# Reshaping a nanobody against an archaeal DUF424 protein

A tyrosine, set beside a phenylalanine in a helix, stands out at a site otherwise built mostly from strands. It belongs to the target, a DUF424 domain-containing protein from an unclassified archaeon, and the binder was a nanobody (VHH).

Target sequence: MHGLRRQVPHKNMIFSKTHKSGNELLLSACDSSLIGSKLTNGEGGVIEVSENFYGNTETTPEQLLILIRSATIVNLLGQETIKAAAENKICTPENIITIQGVPHAQIFRIF

Starting nanobody: QVQLQESGGGLVQPGGSLRLSCAASGTNFMFRNMGWYRQAPGKERELVASISIGLFTKYAESVEGRFTISRDNVKNTLYLQMNSLKPEDTAMYYCRDEVRGSWGQGTQVTVSS

Predicted structure:
Amino acid sequence: MHGLRRQVPHKNMIFSKTHKSGNELLLSACDSSLIGSKLTNGEGGVIEVSENFYGNTETTPEQLLILIRSATIVNLLGQETIKAAAENKICTPENIITIQGVPHAQIFRIF
Amino acid sequence: QVQLQESGGGLVQPGGSLRLSCAASGTNFMFRNMGWYRQAPGKERELVASISIGLFTKYAESVEGRFTISRDNVKNTLYLQMNSLKPEDTAMYYCRDEVRGSWGQGTQVTVSS
Repeated sequence: MHGLRRQVPHKNMIFSKTHKSGNELLLSACDSSLIGSKLTNGEGGVIEVSENFYGNTETTPEQLLILIRSATIVNLLGQETIKAAAENKICTPENIITIQGVPHAQIFRIF
Repeated sequence: QVQLQESGGGLVQPGGSLRLSCAASGTNFMFRNMGWYRQAPGKERELVASISIGLFTKYAESVEGRFTISRDNVKNTLYLQMNSLKPEDTAMYYCRDEVRGSWGQGTQVTVSS
């Protein structure tokens, strides 16, 4: 039982957004703490972590898995987001790269 | 069928600028990783810049700071802004759908005094 007035530590949630085009459905999801960041991998690689792409809708791990099941493309960024997907065998080590210590995966499903 | 059409090439003086466009059709453009490549006569085709679905960009060392790749997912168009052009940038420039491996026909860029 949590106290009503207790200050909650900075919580890193999962944000997600669904993008649809034709027969394809892209689910983008990232750790909420990453929104607005610019991540570089040194030699020319850059990610601008955009709310327009990753969204601002709080998404539980359970909801994320439901959205992933319907998606044809999945784009995941951040430790908590990748952990949720990996625990349910959505991604493999071959799908994951690391950018400034942040894991990133993009998965294309051919149905 | 996927179709990629480059435009915006031409003749320009050293130090000048050009903006290349690549119009995409027959594909779900916003769902594609895209790239610009170039090939000078007698040389192998090389990556110039790439941009992912999530707007992750990468540049060849020789163009970093001078060229900017971007995309407009509403217009299904890939762009390459080329500033501070040098004679070494003279080449045929191609856009590519990195997921399917499809190429455009190319647009010529010539930088000469």

All structures and effects on binding here were computed, not measured. Residues are numbered sequentially along each chain, not by an antibody scheme. Each design changed the best nanobody so far, called the working design, and was compared with it.

## Design 1: Asn33Arg + Phe56Ile

These changes fell in CDR1 and CDR2. The starting nanobody had no reliable pose, so neither old residue had known contacts. In our computational screen, the pair was predicted to weaken binding. The pose remained uncertain, leaving no contacts to explain the result, and both changes were dropped.

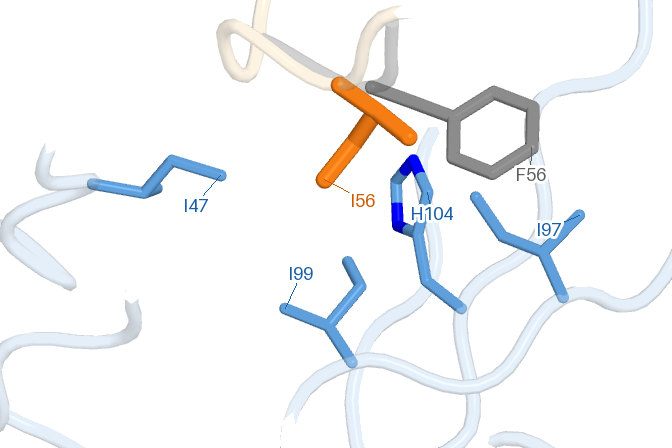
Phe56Ile near target Ile47, Ile97, Ile99 and His104, with the old binder laid onto the new pose, the old side chain gray, the new one orange and target residues blue. Here and below, any dashes link polar atoms that lie close in one sampled model; the discussion ignores those that don't recur across predictions.

## Design 2: Gly54Asn

Gly54, in CDR2, had no side chain and no assignable contacts. The predicted affinity class for Gly54Asn was greatly improved. A definite pose emerged, with Asn54 resting against target Ile47 and Phe53 and hydrogen bonding to target Tyr54 and His104. An amide can both donate and accept hydrogen bonds, which probably helped anchor the loop among these rings. This became the working design.

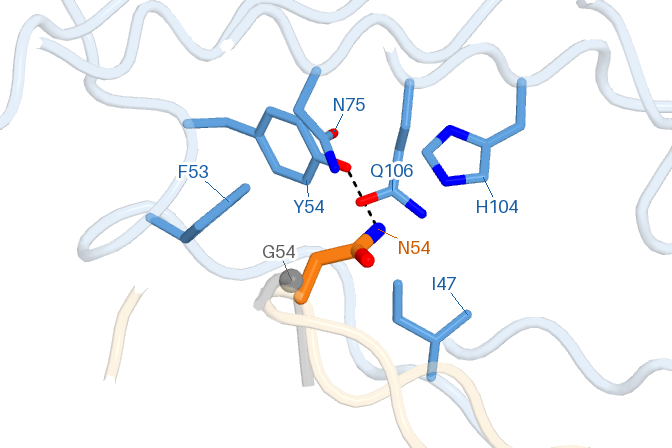
Gly54Asn with target Ile47, Phe53, Tyr54, Asn75, His104 and Gln106.

## Design 3: Phe56Tyr

Phe56 lay against a hydrophobic patch formed by target Ile47, Ile97 and Ile99. Judging by the prediction, Phe56Tyr seemed to help binding. Tyr56 kept that packing, added target Gly45 and Val46, and hydrogen bonded to target Asn41. Binder Lys58 also gained a salt bridge with target Glu43. Tyrosine probably suited a greasy patch with a polar rim, and it was carried forward.

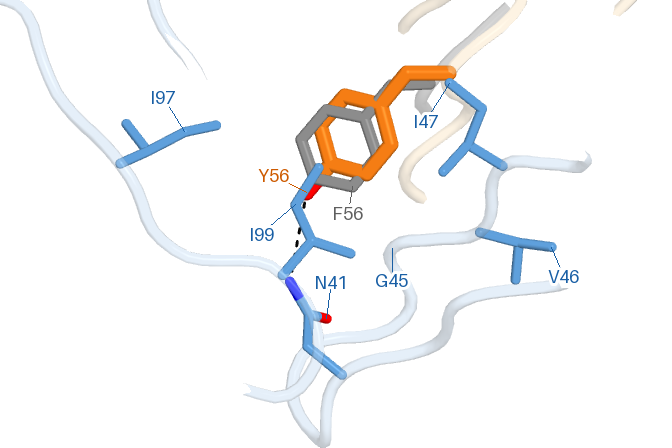
Phe56Tyr with target Asn41, Gly45, Val46, Ile47, Ile97 and Ile99.

## Design 4: Arg32Tyr + Tyr56Phe

Arg32, in CDR1, formed a salt bridge with target Glu24, while Tyr56 covered the isoleucine patch and bonded to target Asn41. With both changes in place, predicted binding fell sharply, and the pose became unreliable. The pair removed a charge and a hydroxyl, plausibly loosening both loops, but the cost of Arg32Tyr alone was not established. Neither change was kept.

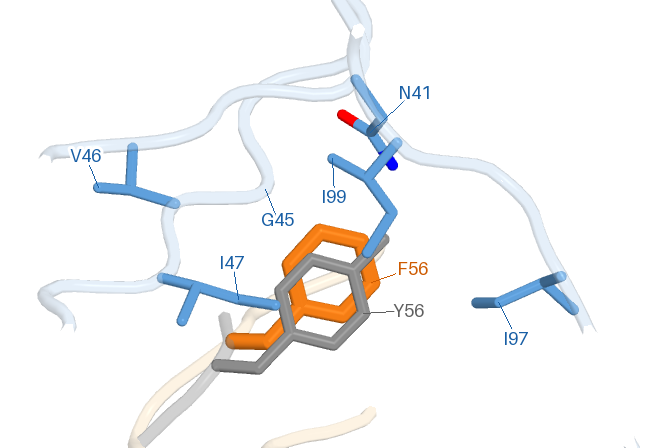
Tyr56Phe with target Asn41, Gly45, Val46, Ile47, Ile97 and Ile99.

## Design 5: Phe31Ile + Ile53Leu

Phe31, in CDR1, nestled among target His19, Lys20, Ser21, Glu24, Leu26 and Ile73. Ile53, in CDR2, touched target Leu26 and Phe53. The screen predicted that the pair would greatly weaken binding. No dependable pose remained. Both replacements were hydrophobic, so shape probably mattered, whether the flat ring, the isoleucine's branching or both. The working design stood.

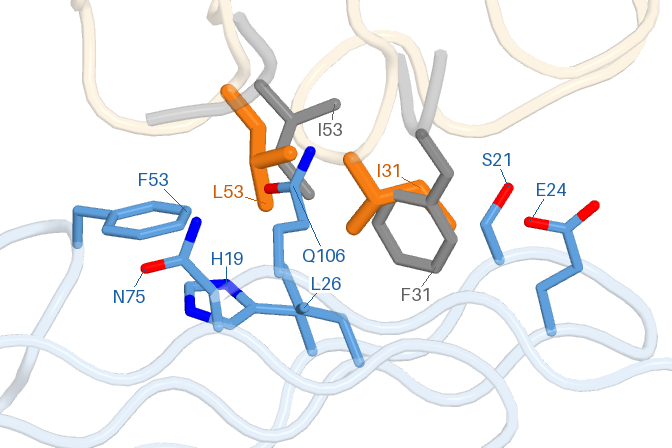
Phe31Ile + Ile53Leu with target His19, Ser21, Glu24, Leu26, Phe53, Asn75 and Gln106.

## Design 6: Val99Asn

Val99, in CDR3, leaned on target Phe108. For Val99Asn, the computed affinity class was compromised. Asn99 still touched the ring, but the salt bridge from binder Lys58 to target Glu43 disappeared. A polar amide was probably a poorer partner than valine for this nonpolar surface, and the change was discarded.

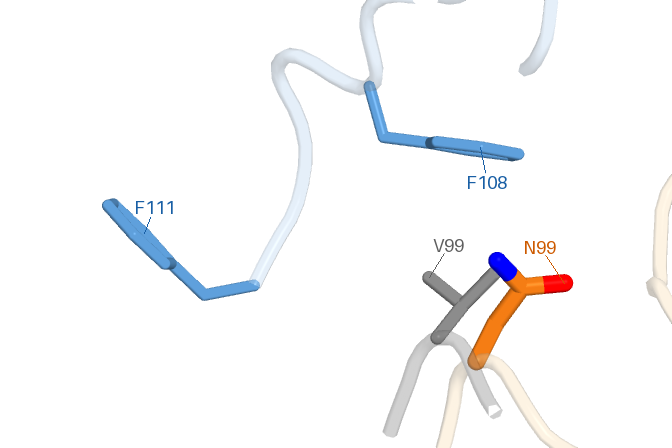
Val99Asn with target Phe108 and Phe111.

## Design 7: Ser52Arg

Ser52, in CDR2, only grazed target Gln106. In the model, Ser52Arg seemed not to matter for binding. Arg52 lay against target His104 and hydrogen bonded to it. The cost of immobilizing a long, flexible side chain may have offset these gains. Serine stayed.

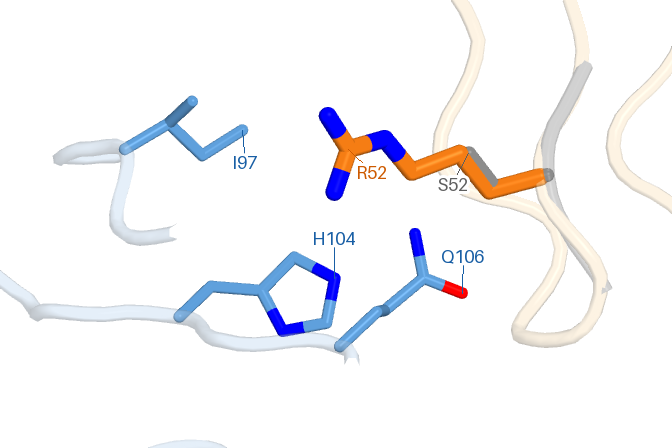
Ser52Arg with target Ile97, His104 and Gln106.

## Design 8: Met30Thr

Met30, in CDR1, rested on target Ser21. With Met30Thr in place, predicted binding stayed about level. The shorter threonine hardly reached Ser21, and binder Asn28 also stopped packing against that serine, suggesting that this packing contributed little. The change was not adopted.

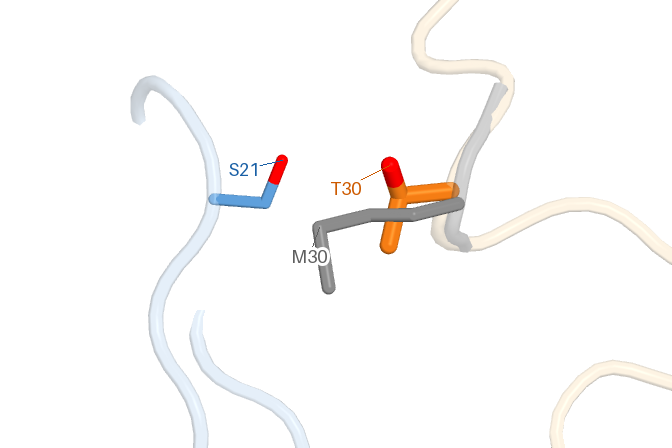
Met30Thr with target Ser21.

## Design 9: Tyr56Ser

Tyr56 spanned target Gly45, Val46 and the isoleucine patch while bonding to target Asn41. Tyr56Ser was predicted to weaken binding severely. The pose was no longer trustworthy. Serine retained a hydroxyl, but was presumably too short to reach Asn41 or cover the patch. Tyrosine was kept.

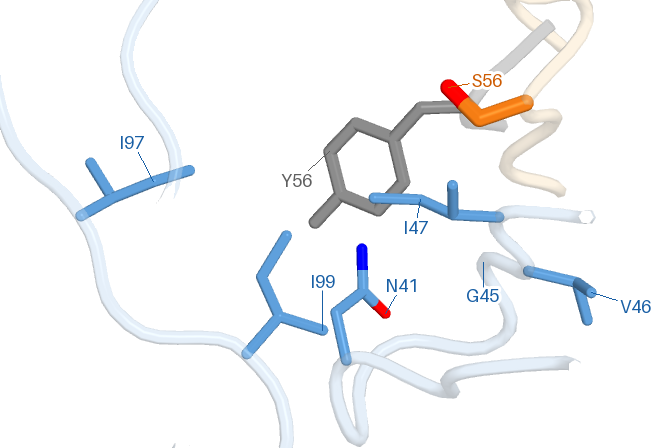
Tyr56Ser with target Asn41, Gly45, Val46, Ile47, Ile97 and Ile99.

## Design 10: Met30Arg + Tyr59His

Met30 touched target Ser21, and Tyr59, in CDR2, shared a backbone hydrogen bond with target Gly44. The pair's predicted affinity class was improved. Arg30 hydrogen bonded to target His19 and the backbone of target Lys20, while His59 preserved the bond to Gly44. Arginine's reach and hydrogen bond donors offered the likelier explanation, although this design could not separate the changes. Both entered the working design.

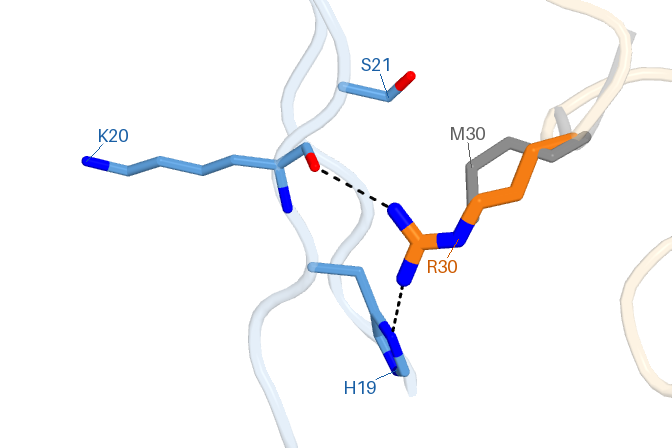
Met30Arg with target His19, Lys20 and Ser21.

## Design 11: Lys58Gly

Lys58, in CDR2, ran along target Glu43, Gly44 and Gly45 and formed a salt bridge with the glutamate. By the computed comparison, Lys58Gly seemed to hurt binding. Gly58 merely brushed Gly44, and hydrogen bonds were lost from binder His59 to target Gly44 and from binder Asn33 to target Gln106. Glycine probably left this stretch less supported and more flexible. Lysine stayed.

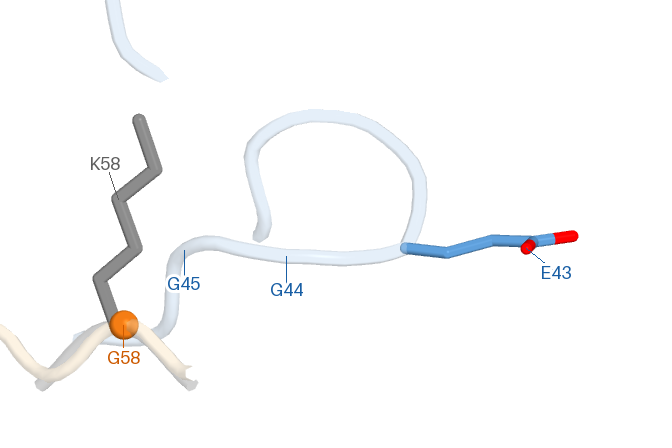
Lys58Gly with target Glu43, Gly44 and Gly45.

## Design 12: Tyr56Phe + Val99Asn

Tyr56 bonded to target Asn41 and lay on Gly45, Val46, Ile47 and Ile99 of the target. Binder Val99 now touched both target Phe108 and Ile110. With the pair in place, modelled binding dropped steeply. Phe56 still covered the patch but lost the hydrogen bond, Asn99 lost Ile110, and binder Lys58 parted from target Glu43. Since designs 3 and 6 had separately favored tyrosine and valine, both changes probably contributed. Neither was retained.

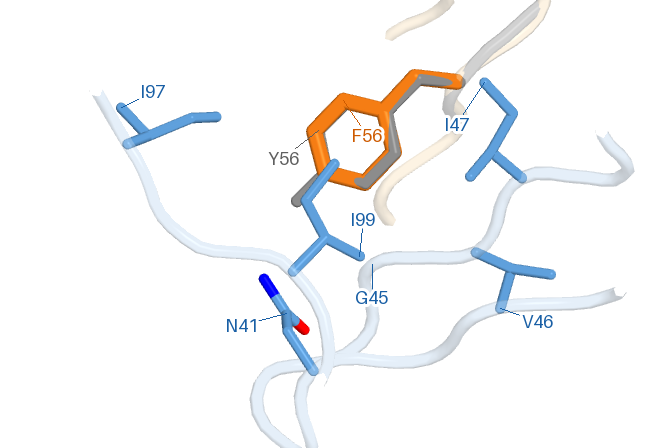
Tyr56Phe with target Asn41, Gly45, Val46, Ile47, Ile97 and Ile99.

## Design 13: Asn28Gly

Asn28, in CDR1, hydrogen bonded to target Glu24 and to both the side chain and backbone of target Ser21. Our screen predicted weaker binding for Asn28Gly. Gly28 made no lasting contact with the target, suggesting that the amide had helped fasten CDR1 to this polar surface. The change was set aside.

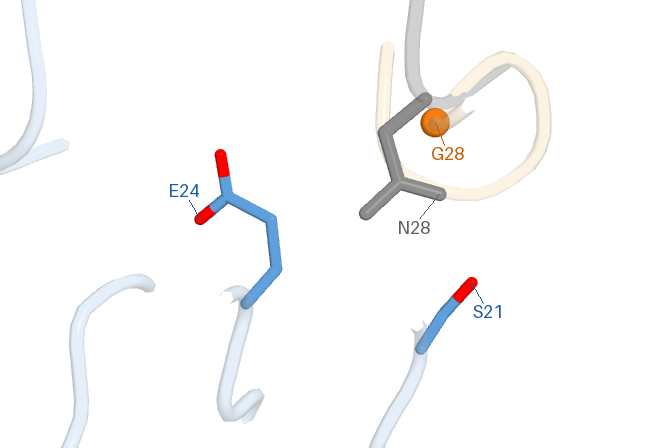
Asn28Gly with target Ser21 and Glu24.

## Design 14: Ser52Arg + Lys58Asn

Ser52 skimmed target Gln106, while Lys58 lay along target Glu43 to Gly45 and made its salt bridge. The predicted affinity class for the pair was essentially unaltered. Arg52 bonded to target His104 and packed against it and Gln106, while binder Asn33 lost its bond to Gln106. Asn58 gave up the salt bridge but lay on target Gly45 and bonded to its backbone. That exchange may explain why asparagine was tolerated here when glycine had not been. The working design remained as it was.

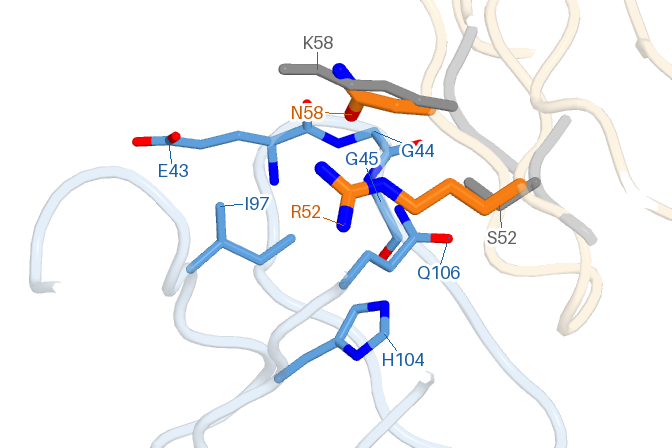
Ser52Arg + Lys58Asn with target Glu43, Gly44, Gly45, Ile97, His104 and Gln106.

## Design 15: Ser52Arg

This change was tried alone again, now alongside Arg30 and His59, with Ser52 still in faint contact with target Gln106. It seemed to make little difference to predicted binding. Arg52 touched target Ile97, His104 and Gln106 and bonded to His104, but binder Asn33 again lost its bond to Gln106. Gains and losses perhaps cancelled, and serine was retained.

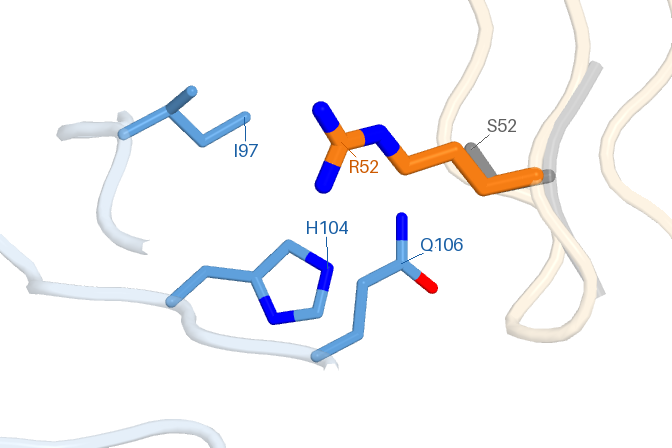
Ser52Arg with target Ile97, His104 and Gln106.

## Design 16: Arg30Leu

Arg30 hydrogen bonded to target His19 and the backbone of target Lys20. With Arg30Leu in place, predicted binding fell. Leu30 scarcely touched target Ser21, and binder Lys58 lost its hold on target Glu43. Leucine could not replace arginine's hydrogen bonds, which supported the idea that Arg30 had contributed to the gain in design 10. Arginine stayed.

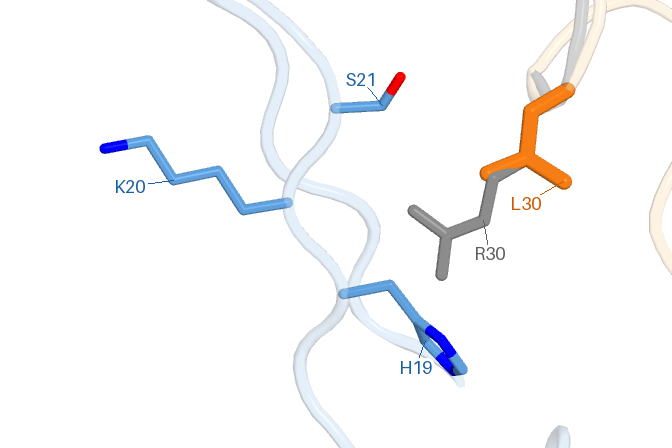
Arg30Leu with target His19, Lys20 and Ser21.

## The resulting nanobody

Design 10 was the best overall, carrying Met30Arg + Gly54Asn + Phe56Tyr + Tyr59His. It was predicted to bind far better than the start, with a confidently modelled interface.

Final sequence: QVQLQESGGGLVQPGGSLRLSCAASGTNFRFRNMGWYRQAPGKERELVASISINLYTKHAESVEGRFTISRDNVKNTLYLQMNSLKPEDTAMYYCRDEVRGSWGQGTQVTVSS

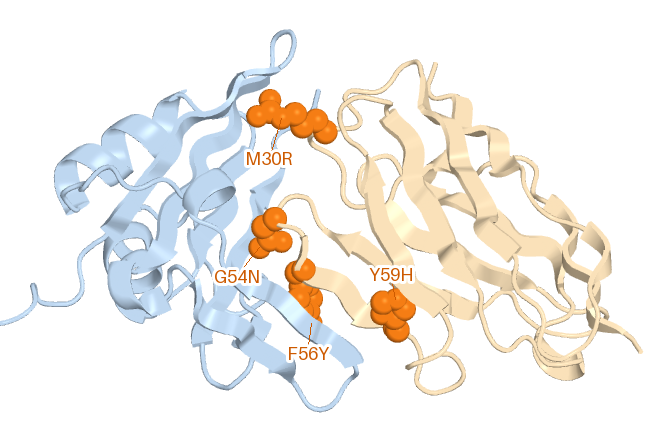
The whole final complex, with the target pale blue, the binder pale orange and side chains that differ from the start as orange spheres.

## What this target wants from a binder

The predictions favored a CDR2 anchored by Asn54, with its amide bonding to target Tyr54 and His104, and by Tyr56, with its ring on the isoleucine patch and its hydroxyl at target Asn41. Binder Thr57 and His59 added backbone bonds to target Val46 and Gly44. Between them, position 58 seemed to need a side chain that could lie along target Gly45: lysine served, as did asparagine when paired with Arg52.

In CDR1, the predictions favored hydrogen bonding side chains, Asn28 and Arg30, facing target His19 to Glu24. The best design also retained Arg32 opposite target Glu24, and Phe31 and Ile53 against target Leu26, though these were only tested in paired changes. In CDR3, hydrophobic Val99 suited target Phe108 and Ile110.

The predictions argued against glycine at binder positions 28, 54 and 58, losing the ring or hydroxyl at 56, leucine in place of Arg30, and asparagine at 99. Extra contacts alone were not enough, as arginine at 52 added them without a predicted gain.